# Antibody mutations at an interface with UbiE

The target is the bacterial ubiquinone/menaquinone biosynthesis C-methyltransferase UbiE.

Target sequence: MRDEHTQRWQQRYRESPPERMPWHREQPAETLVEAVRRGLLPKGVTIDLGCGTGTDLMYLAQQGYRVIGVDIATEPLCFARERFREAGLDIPLIQADARFLPFRDASIDLICDSGCFHSFAPEIRPMYARSVARVLKPGGILFMREFHADQPQPPEGGPYRLKLEEFFEVFTPHFRFLSVGEAYYHDLPPDRCRLHVLRLQRR

Starting antibody Fv, numbered sequentially along each chain: VH: QVQLVQSGAEVKKPGASVKVSCKASGYTFTDGYINWVRQAPGQGLEWMGDIYPYSGSTQYDKKFQGRVTMTRDTSISTAYMELSRLRSDDTAVYYCARDDGDYFTNDSLDVWGQGTTVTVSS VL: DIQMTQSPSFLSASVGDRVTITCRASQGIYNFLAWYQQKPEKAPKRLIYAADELDSGVPSRFSGSGSGTEFTLTISSLQPEDFATYYCQQYVDRPTTFGQGTKLEIK

Modelled complex:
């Protein structure tokens, strides 16, 4: 399924290789590592939405999670597949739109979203919420890391920056909020990017 | 039993510093934040900042930024709050309190220390 | 910063009365709201978290309700040991903030 959202992401990757993108990291996100250390994320069948080049997937696989990577763009998946081959990892990768996930109802224990949701315009965010709620088991966890509305520097382009109320409005019909918090994507000035870090439970 | 035990009362002169300790027991000290909350005589509760003992990461309320330092020693499960350049309006009871959040989450304060009275007078 | 406003600031009541204290947030906080009781010369004690969850050992005469921006603490039949100051707290964002307090006194 192709639309303006899909075409925009594919164009960005054609213009620059995946490892040069600002969101490519060689290390797993600190918030993910801490959540795993604290036992906050259930082990089981796990989707990483907007998995990009696969860094968090590799980490989760090494921690014993049964992981599947999902991204709308083909180029980062090709890069991730090569990384997995070189590391001897067999991690499934699927090209799909998070609004129309190709999984059975109530089949997934954990969904991690690092920066996928904040790329959706407000009017289509309920489609995302319905899609992730459909595939999660009752009691399953959605772990989200998305750009905060209040940034240390004025934003210049990029995805949407969100207020907490926008999450409450979109997700409360299907989810209970277990925790809210914040972190920084880039730890050093001047490039510090403030993130919401949320753990939601499927009703 | 989860418990926070604080150091004893302090009397200080203006311009001095005070360092209050908070010893934790009954839980894994590195799992959760230690918050510092003060209460001036007859006043409400005022959050000063917190520390995450696992990493040592701190956040301070802007009114204390530059005067407060929060530290911890994980080998003895103890958190510290140091307030410098004391003024008479720093006279208060200083509490440590635990939240069971992690590095990036916020939680309410389920266990409180007994409080440490700090009196700043000439 | 999220402002928390309690009402009333002062309340006089008799043993056996039903007492209601309100707390309003300057923005939506979902259910990330706690209530504390503080007796003179004592540390605060958490009574309620997540707006309506009683801590263990808290008498059932205490209850909490609300979501979003408006919250209430109710004591259904006031007992002598309930005379104290009560604080609400939001814990969605740092700095975490408290209401100014409600002092509950015996009539």
């Amino acid at each position: 399924m192709r639309d303006e959202h899909t075409q925009r992401w594919q164009q960005r990757y054609r213009e620059s290789p995946p490892e040069r993108m600002p969101w490519h990291r060689e290390q797993p996100a600190e918030t993910l590592v801490e959540a795993v250390r604290r036992g906050l994320l259930p082990k089981g069948v796990t989707i990483d939405l907007g998995c990009g080049t696969g860094t968090d997937l590799m980490y989760l696989a090494q921690q014993g999670y049964r992981v599947i990577g999902v991204d709308i763009a083909t180029e980062p998946l090709c890069f991730a597949r090569e990384r997995f081959r070189e590391a001897g990892l067999d991690i499934p990768l699927i090209q799909a739109d998070a609004r129309f996930l190709p999984f059975r109802d109530a089949s997934i224990d954990l969904i991690c979203d690092s920066g996928c949701f904040h790329s959706f315009a407000p009017e289509i965010r309920p489609m995302y919420a319905r899609s992730v709620a459909r595939v999660l088991k009752p009691g399953g966890i959605l772990f989200m890391r998305e750009f905060h509305a209040d940034q240390p520097q004025p934003p210049e382009g990029g995805p949407y920056r969100l207020k907490l109320e926008e999450f409450f409005e979109v997700f409360t019909p299907h989810f209970r909020f277990l925790s809210v918090g914040e972190a920084y994507y880039h730890d050093l000035p001047p490039d510090r990017c403030r993130l919401h870090v949320l753990r939601l439970q499927r009703r | 039993q989860v418990q926070l035990v604080q150091s004893g009362a302090e009397v200080k002169k203006p311009g001095a510093s005070v360092k209050v300790s908070c010893k934790a027991s009954g839980y894994t000290f590195t799992d959760g934040y230690i918050n510092w909350v003060r209460q001036a005589p007859g006043q409400g509760l005022e959050w000063m900042g917190d520390i995450y003992p696992y990493s040592g990461s701190t956040q301070y309320d802007k009114k204390f930024q530059g005067r407060v330092t929060m530290t911890r020693d994980t080998s003895i499960s103890t958190a510290y709050m140091e307030l410098s350049r004391l003024r008479s309006d720093d006279t208060a009871v200083y509490y440590c309190a635990r939240d069971d959040g992690d590095y990036f989450t916020n939680d309410s304060l389920d266990v409180w220390g007994q409080g440490t009275t700090v009196t700043v007078s000439s | 910063d999220i402002q928390m406003t309690q009402s009333p600031s002062f309340l006089s009541a008799s043993v056996g009365d039903r007492v209601t204290i309100t707390c309003r947030a300057s923005q939506g906080i979902y259910n990330f709201l706690a209530w504390y009781q503080q007796k003179p010369e004592k540390a605060p004690k958490r009574l309620i978290y997540a707006a309506d969850e009683l801590d263990s050992g808290v008498p059932s005469r205490f209850s909490g309700s609300g979501s979003g921006t408006e919250f209430t603490l109710t004591i259904s039949s006031l007992q002598p040991e309930d005379f104290a100051t009560y604080y609400c707290q939001q814990y969605v964002d740092r700095p975490t903030t408290f209401g100014q307090g409600t002092k509950l006194e015996i009539k």

All structures here are computed, and each mutation's effect is inferred from those predictions rather than measured.

## The light-chain loops

The first mutant carries light-chain Y91L, in CDR-L3, where Tyr91 has no consistent contact with the target. It is predicted to bind far worse than the starting design, which remains the reference, the best design so far and the basis for the next mutant. No reliable binding arrangement emerges. Direct contacts do not explain this, though the ring may support neighbouring loops.

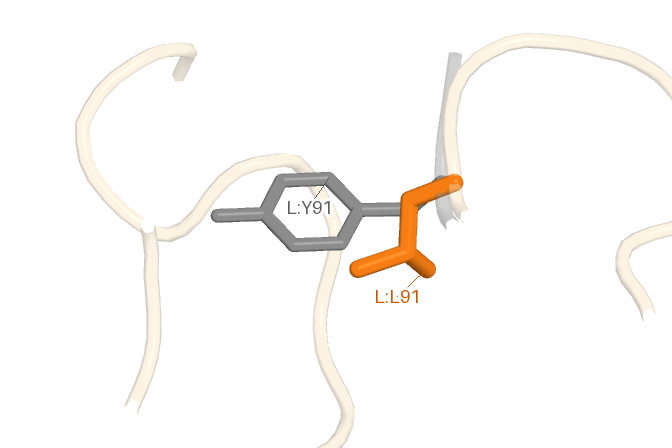
Light-chain Y91L is overlaid on the reference, with the old side chain gray and the new one orange; target residues, blue in close-ups, are too distant to appear here. Only one of the repeated predictions is pictured each time, with dashes for its possible hydrogen bonds; the description keeps to bonds found in a majority of the models.

Next door, light-chain V92Q replaces a valine that rests against target Val180. The mutation is predicted to weaken binding greatly, leaving the antibody's placement uncertain. A longer, polar glutamine probably suits this hydrophobic spot poorly.

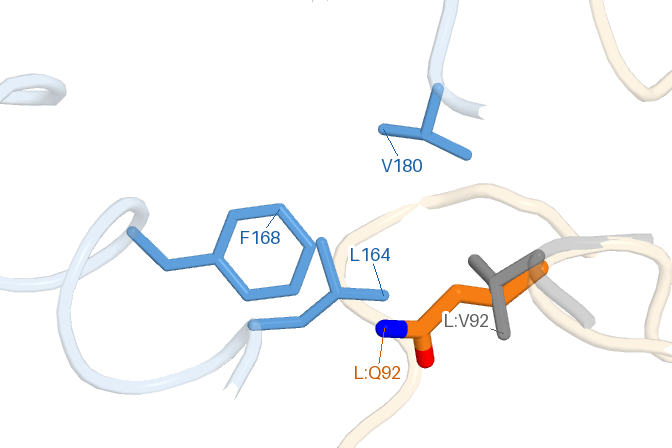
Light-chain V92Q is overlaid on the reference beside target Leu164, Phe168 and Val180.

In CDR-L1, light-chain N31K changes an asparagine with no lasting target contact. This is predicted to improve binding, and the mutant becomes the reference. The lysine has no steady partner either, but other light-chain residues gain some: the Gly28 backbone hydrogen-bonds to target Glu165, Phe32 meets target Phe168, and Val92 meets target Leu164. The benefit seems indirect, perhaps from a change in how the loop sits.

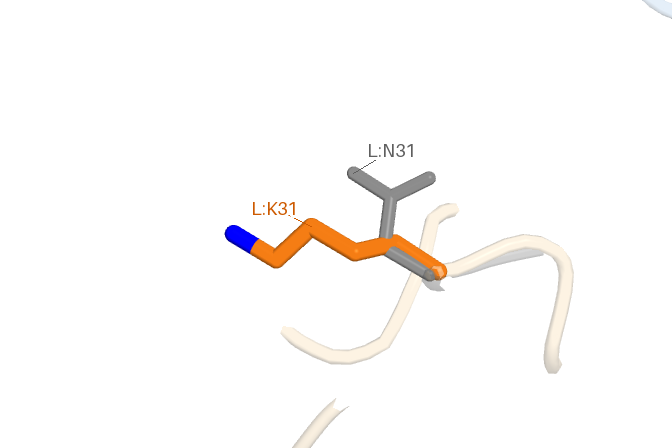
Light-chain N31K is shown with no target residue close enough to draw.

Light-chain I29Y puts a large ring in place of an isoleucine that only grazes target Phe168. It is predicted to destabilize the complex severely, and no dependable pose is found. This position usually points inward to anchor CDR-L1, so tyrosine may distort the loop.

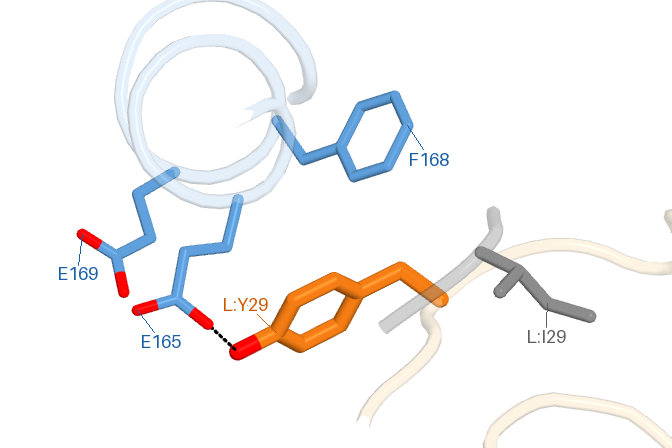
Light-chain I29Y appears with target Glu165, Phe168 and Glu169.

Light-chain G28L adds a side chain to the glycine whose backbone bonds to target Glu165. Much weaker binding is predicted. The antibody shifts, and the leucine finds no steady contact. The loop may need glycine's small size or backbone freedom to approach the target.

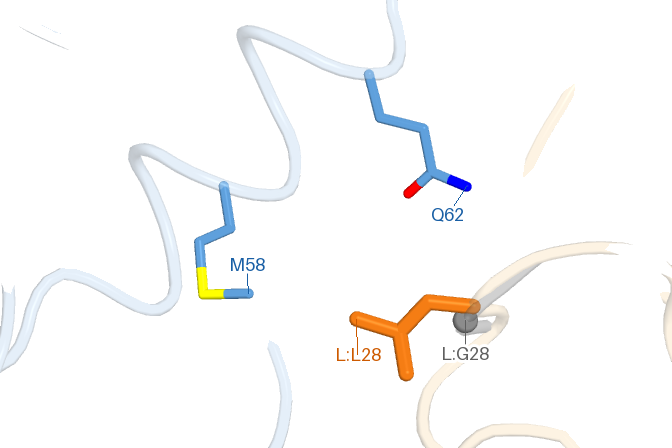
Light-chain G28L is shown near target Met58 and Gln62, with the reference antibody superimposed on the mutant.

## CDR-H3 and CDR-L3 around target Glu182

Heavy-chain F104K alters a CDR-H3 phenylalanine that lies against target Thr31, Glu34, Ala35, Phe143 and Val197 and shares a backbone hydrogen bond with target Glu182. The mutation is predicted to impair binding severely. The antibody docks differently, with the lysine making no consistent contact. A charged, flexible chain is probably a poor substitute for a ring in this partly hydrophobic pocket.

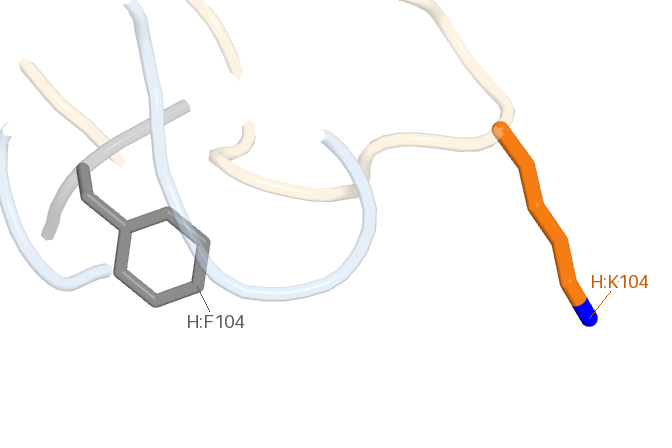
Heavy-chain F104K is shown with the reference antibody superimposed on the mutant.

Heavy-chain D102W enlarges an aspartate that touches target Arg38 and Leu40. Predicted binding is essentially unchanged, so the reference keeps aspartate. Tryptophan retains both contacts, reaches target Glu34, Ala35, Phe143 and Val197, and hydrogen-bonds to target Ser179, while heavy-chain Phe104 gains packing against target Glu182. More contacts need not make a better design, perhaps because accommodating the bulk has its own cost.

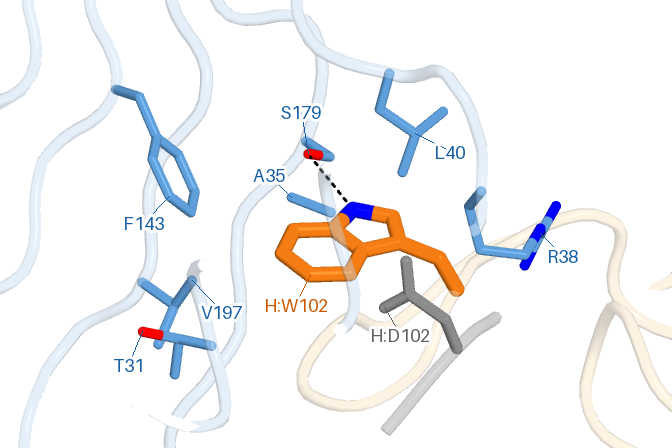
Heavy-chain D102W appears among target Thr31, Ala35, Arg38, Leu40, Phe143, Ser179 and Val197.

Light-chain D93T replaces an aspartate that forms a salt bridge with target Arg194 but also sits near the negative charge of target Glu182. The mutant is predicted to bind better and becomes the reference, retaining light-chain N31K. Threonine hydrogen-bonds to target Glu182. Relief of charge repulsion plausibly outweighs the lost salt bridge.

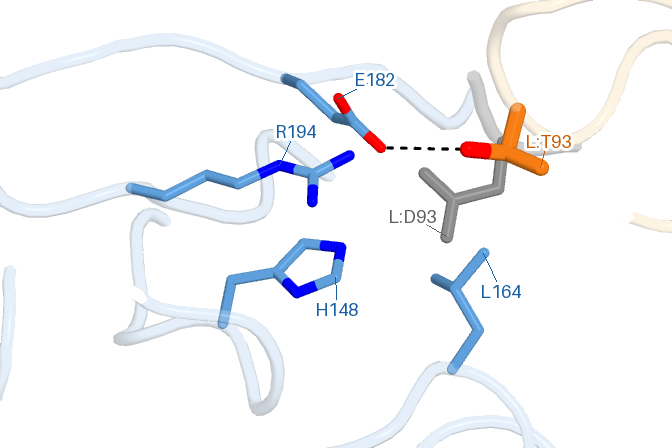
Light-chain D93T is drawn with target His148, Leu164, Glu182 and Arg194.

Heavy-chain F104N tests a small amide in place of the phenylalanine, which now touches target Glu30, Thr31, Glu34, Ala183 and Val197 and keeps its backbone bond to target Glu182. This is predicted to weaken binding. The antibody adopts another pose, in which asparagine has no regular partner. Since asparagine is neutral, losing the ring appears costly even without an added charge.

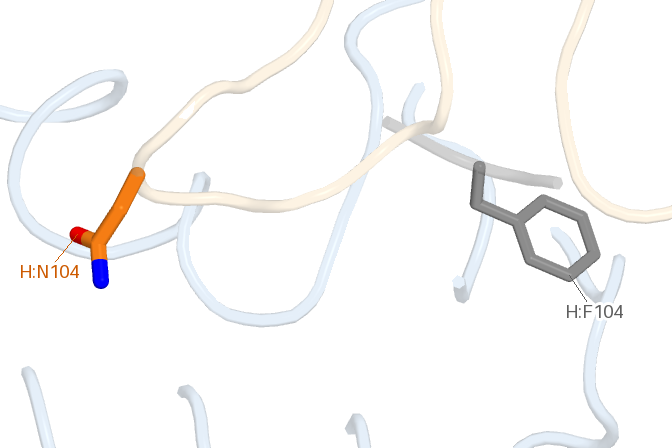
Heavy-chain F104N is shown with the reference antibody laid over the mutant.

## Light-chain tyrosines near the target strand

Light-chain Y30W exchanges one aromatic residue for another. The tyrosine lies against target Phe168 and Phe177 and hydrogen-bonds to the latter's backbone. The exchange is predicted to destabilize the complex greatly, and the antibody cannot be placed with confidence. Tryptophan is bulkier and lacks the hydroxyl, so it probably cannot reproduce that combination of packing and bonding.

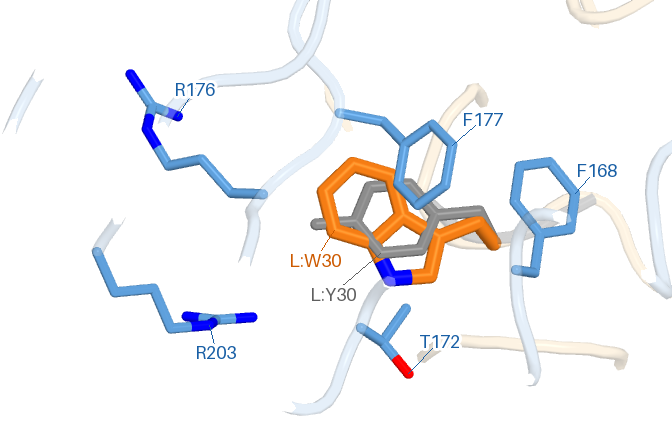
Light-chain Y30W is overlaid on the reference beside target Phe168, Thr172, Arg176, Phe177 and Arg203.

Light-chain Y91P returns to Tyr91, which just brushes target Val180 in the current reference. Far worse binding is predicted, with no convincing docked arrangement. Both leucine and proline remove the ring, consistent with a structural role for tyrosine, and proline may also constrain the backbone.

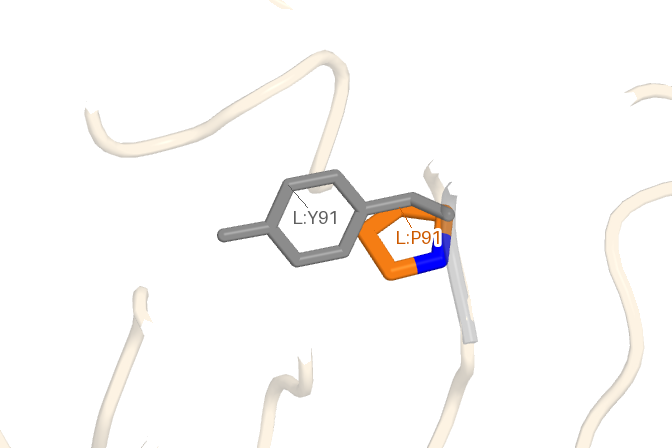
Light-chain Y91P is overlaid on the reference, with no target residue in range.

## CDR-H3 against the target helix

Heavy-chain F104L keeps a hydrophobic side chain where phenylalanine contacts target Glu30, Thr31, Glu34, Ala183 and Val197 and bonds to the backbone of target Glu182. The mutation is predicted to impair binding. Leucine touches target Phe143 and Val197 but lacks the backbone bond, and heavy-chain Asp100 loses its hydrogen bond and salt bridge to target Arg38. Hydrophobicity alone seems insufficient, and the ring's shape may help seat the whole loop.

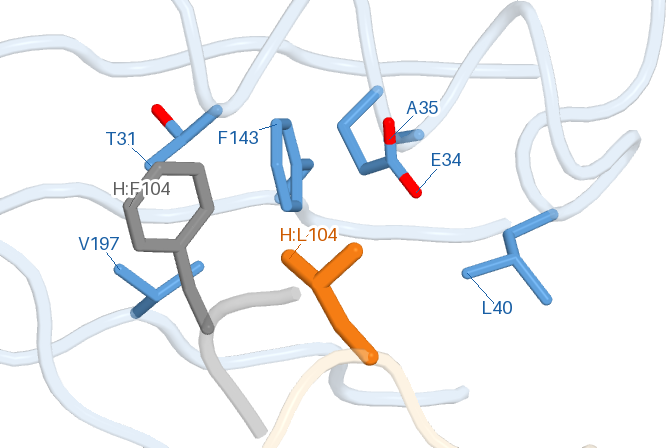
Heavy-chain F104L appears with target Thr31, Glu34, Ala35, Leu40, Phe143 and Val197, with the reference antibody superimposed.

Heavy-chain F104R introduces arginine at the same phenylalanine, between the target helix and target Ala183 and Val197. This mutant is predicted to bind much worse. It takes a different pose, with no persistent contact from arginine. As with lysine, the pocket appears to tolerate positive charge poorly despite the nearby glutamates.

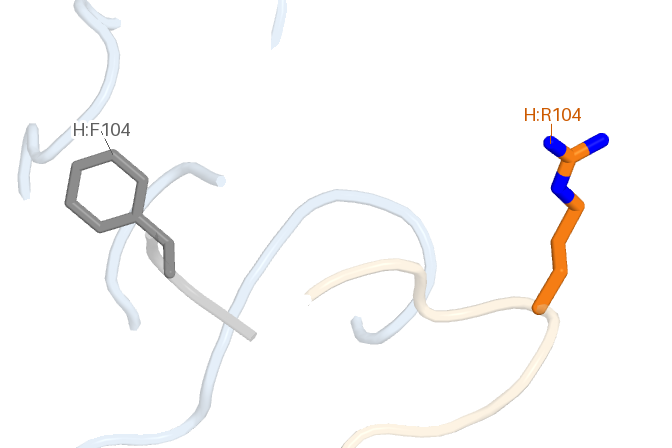
Heavy-chain F104R is shown with the reference antibody aligned to the mutant.

Heavy-chain D100E lengthens an aspartate that engages target Arg38 through a salt bridge and a backbone hydrogen bond. The mutation is predicted to strengthen binding and joins light-chain N31K+D93T in the reference. Glutamate keeps the backbone bond but not the salt bridge. Heavy-chain Phe104 gains packing against target Glu182, while light-chain Thr93 loses its hydrogen bond to that residue. These mixed changes do not clearly explain the gain.

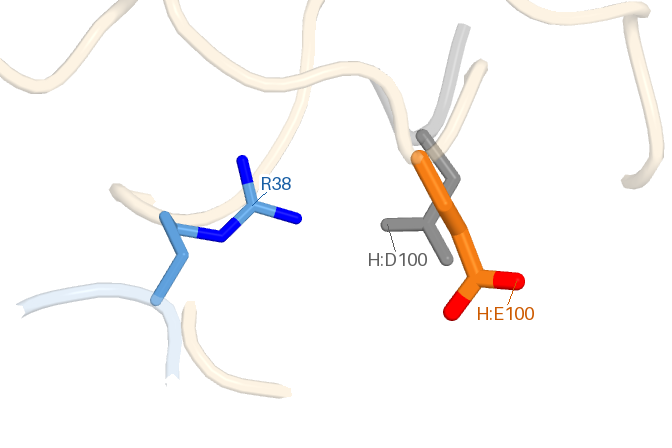
Heavy-chain D100E is drawn beside target Arg38.

## CDR-L1 along the target strand

Light-chain F32M substitutes a flexible chain for a ring lying across target Phe168, Phe177, Leu178, Ser179 and Val180. It is predicted to weaken binding sharply, so phenylalanine stays. The mutant has no reliable pose, suggesting that methionine cannot cover this patch as a flat ring does.

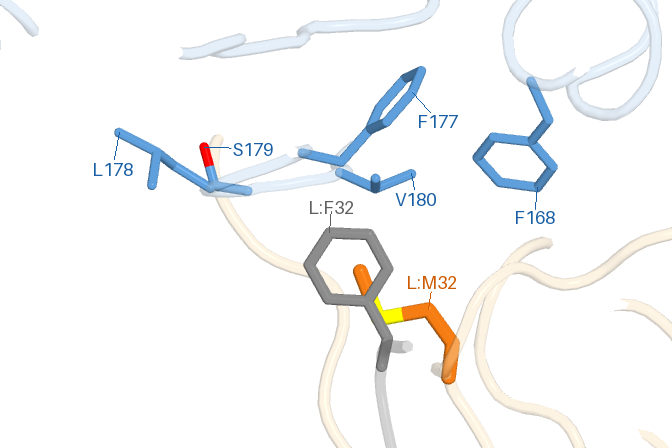
Light-chain F32M appears with target Phe168, Phe177, Leu178, Ser179 and Val180.

## The whole interface

The best design combines light-chain N31K+D93T with heavy-chain D100E. It is predicted to bind far better than the starting design, and its interface is modelled with confidence.

Final sequence: VH: QVQLVQSGAEVKKPGASVKVSCKASGYTFTDGYINWVRQAPGQGLEWMGDIYPYSGSTQYDKKFQGRVTMTRDTSISTAYMELSRLRSDDTAVYYCARDEGDYFTNDSLDVWGQGTTVTVSS VL: DIQMTQSPSFLSASVGDRVTITCRASQGIYKFLAWYQQKPEKAPKRLIYAADELDSGVPSRFSGSGSGTEFTLTISSLQPEDFATYYCQQYVTRPTTFGQGTKLEIK

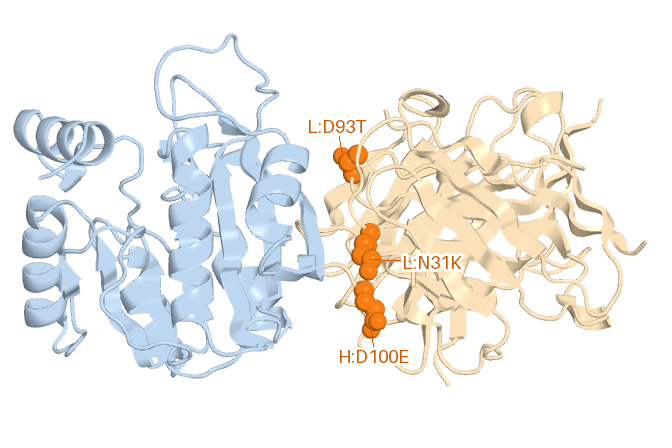
The final complex shows the target in pale blue and the antibody in pale orange, with light-chain N31K+D93T and heavy-chain D100E as orange spheres.

The predictions favor closely fitted aromatic residues at two patches. Heavy-chain Phe104 sits between the target's Glu30–Glu34 helical stretch and its Ala183 and Val197. Every replacement tried there is predicted to impair binding, the positively charged ones most. Light-chain Tyr30 and Phe32 cover target Phe168 and the strand from Phe177 to Val180, where even the chemically similar substitutes tried are disfavored.

Polar contacts accompany this packing. Heavy-chain Asp31 forms salt bridges with target Arg37 and Arg38, and heavy-chain Tyr52 hydrogen-bonds to both and to target Glu34, though neither antibody position is varied here. Heavy-chain Glu100 and Gly101 make backbone hydrogen bonds to target Arg38.

Around this core, the predictions prefer glutamate to aspartate at heavy-chain 100, lysine to asparagine at light-chain 31, and neutral threonine to aspartate at light-chain 93. Tryptophan at heavy-chain 102 brings no predicted advantage. They also favor leaving light-chain Gly28, Ile29, Tyr91 and Val92 alone, since these residues may shape the binding loops even though they are not prominent contacts in the final complex.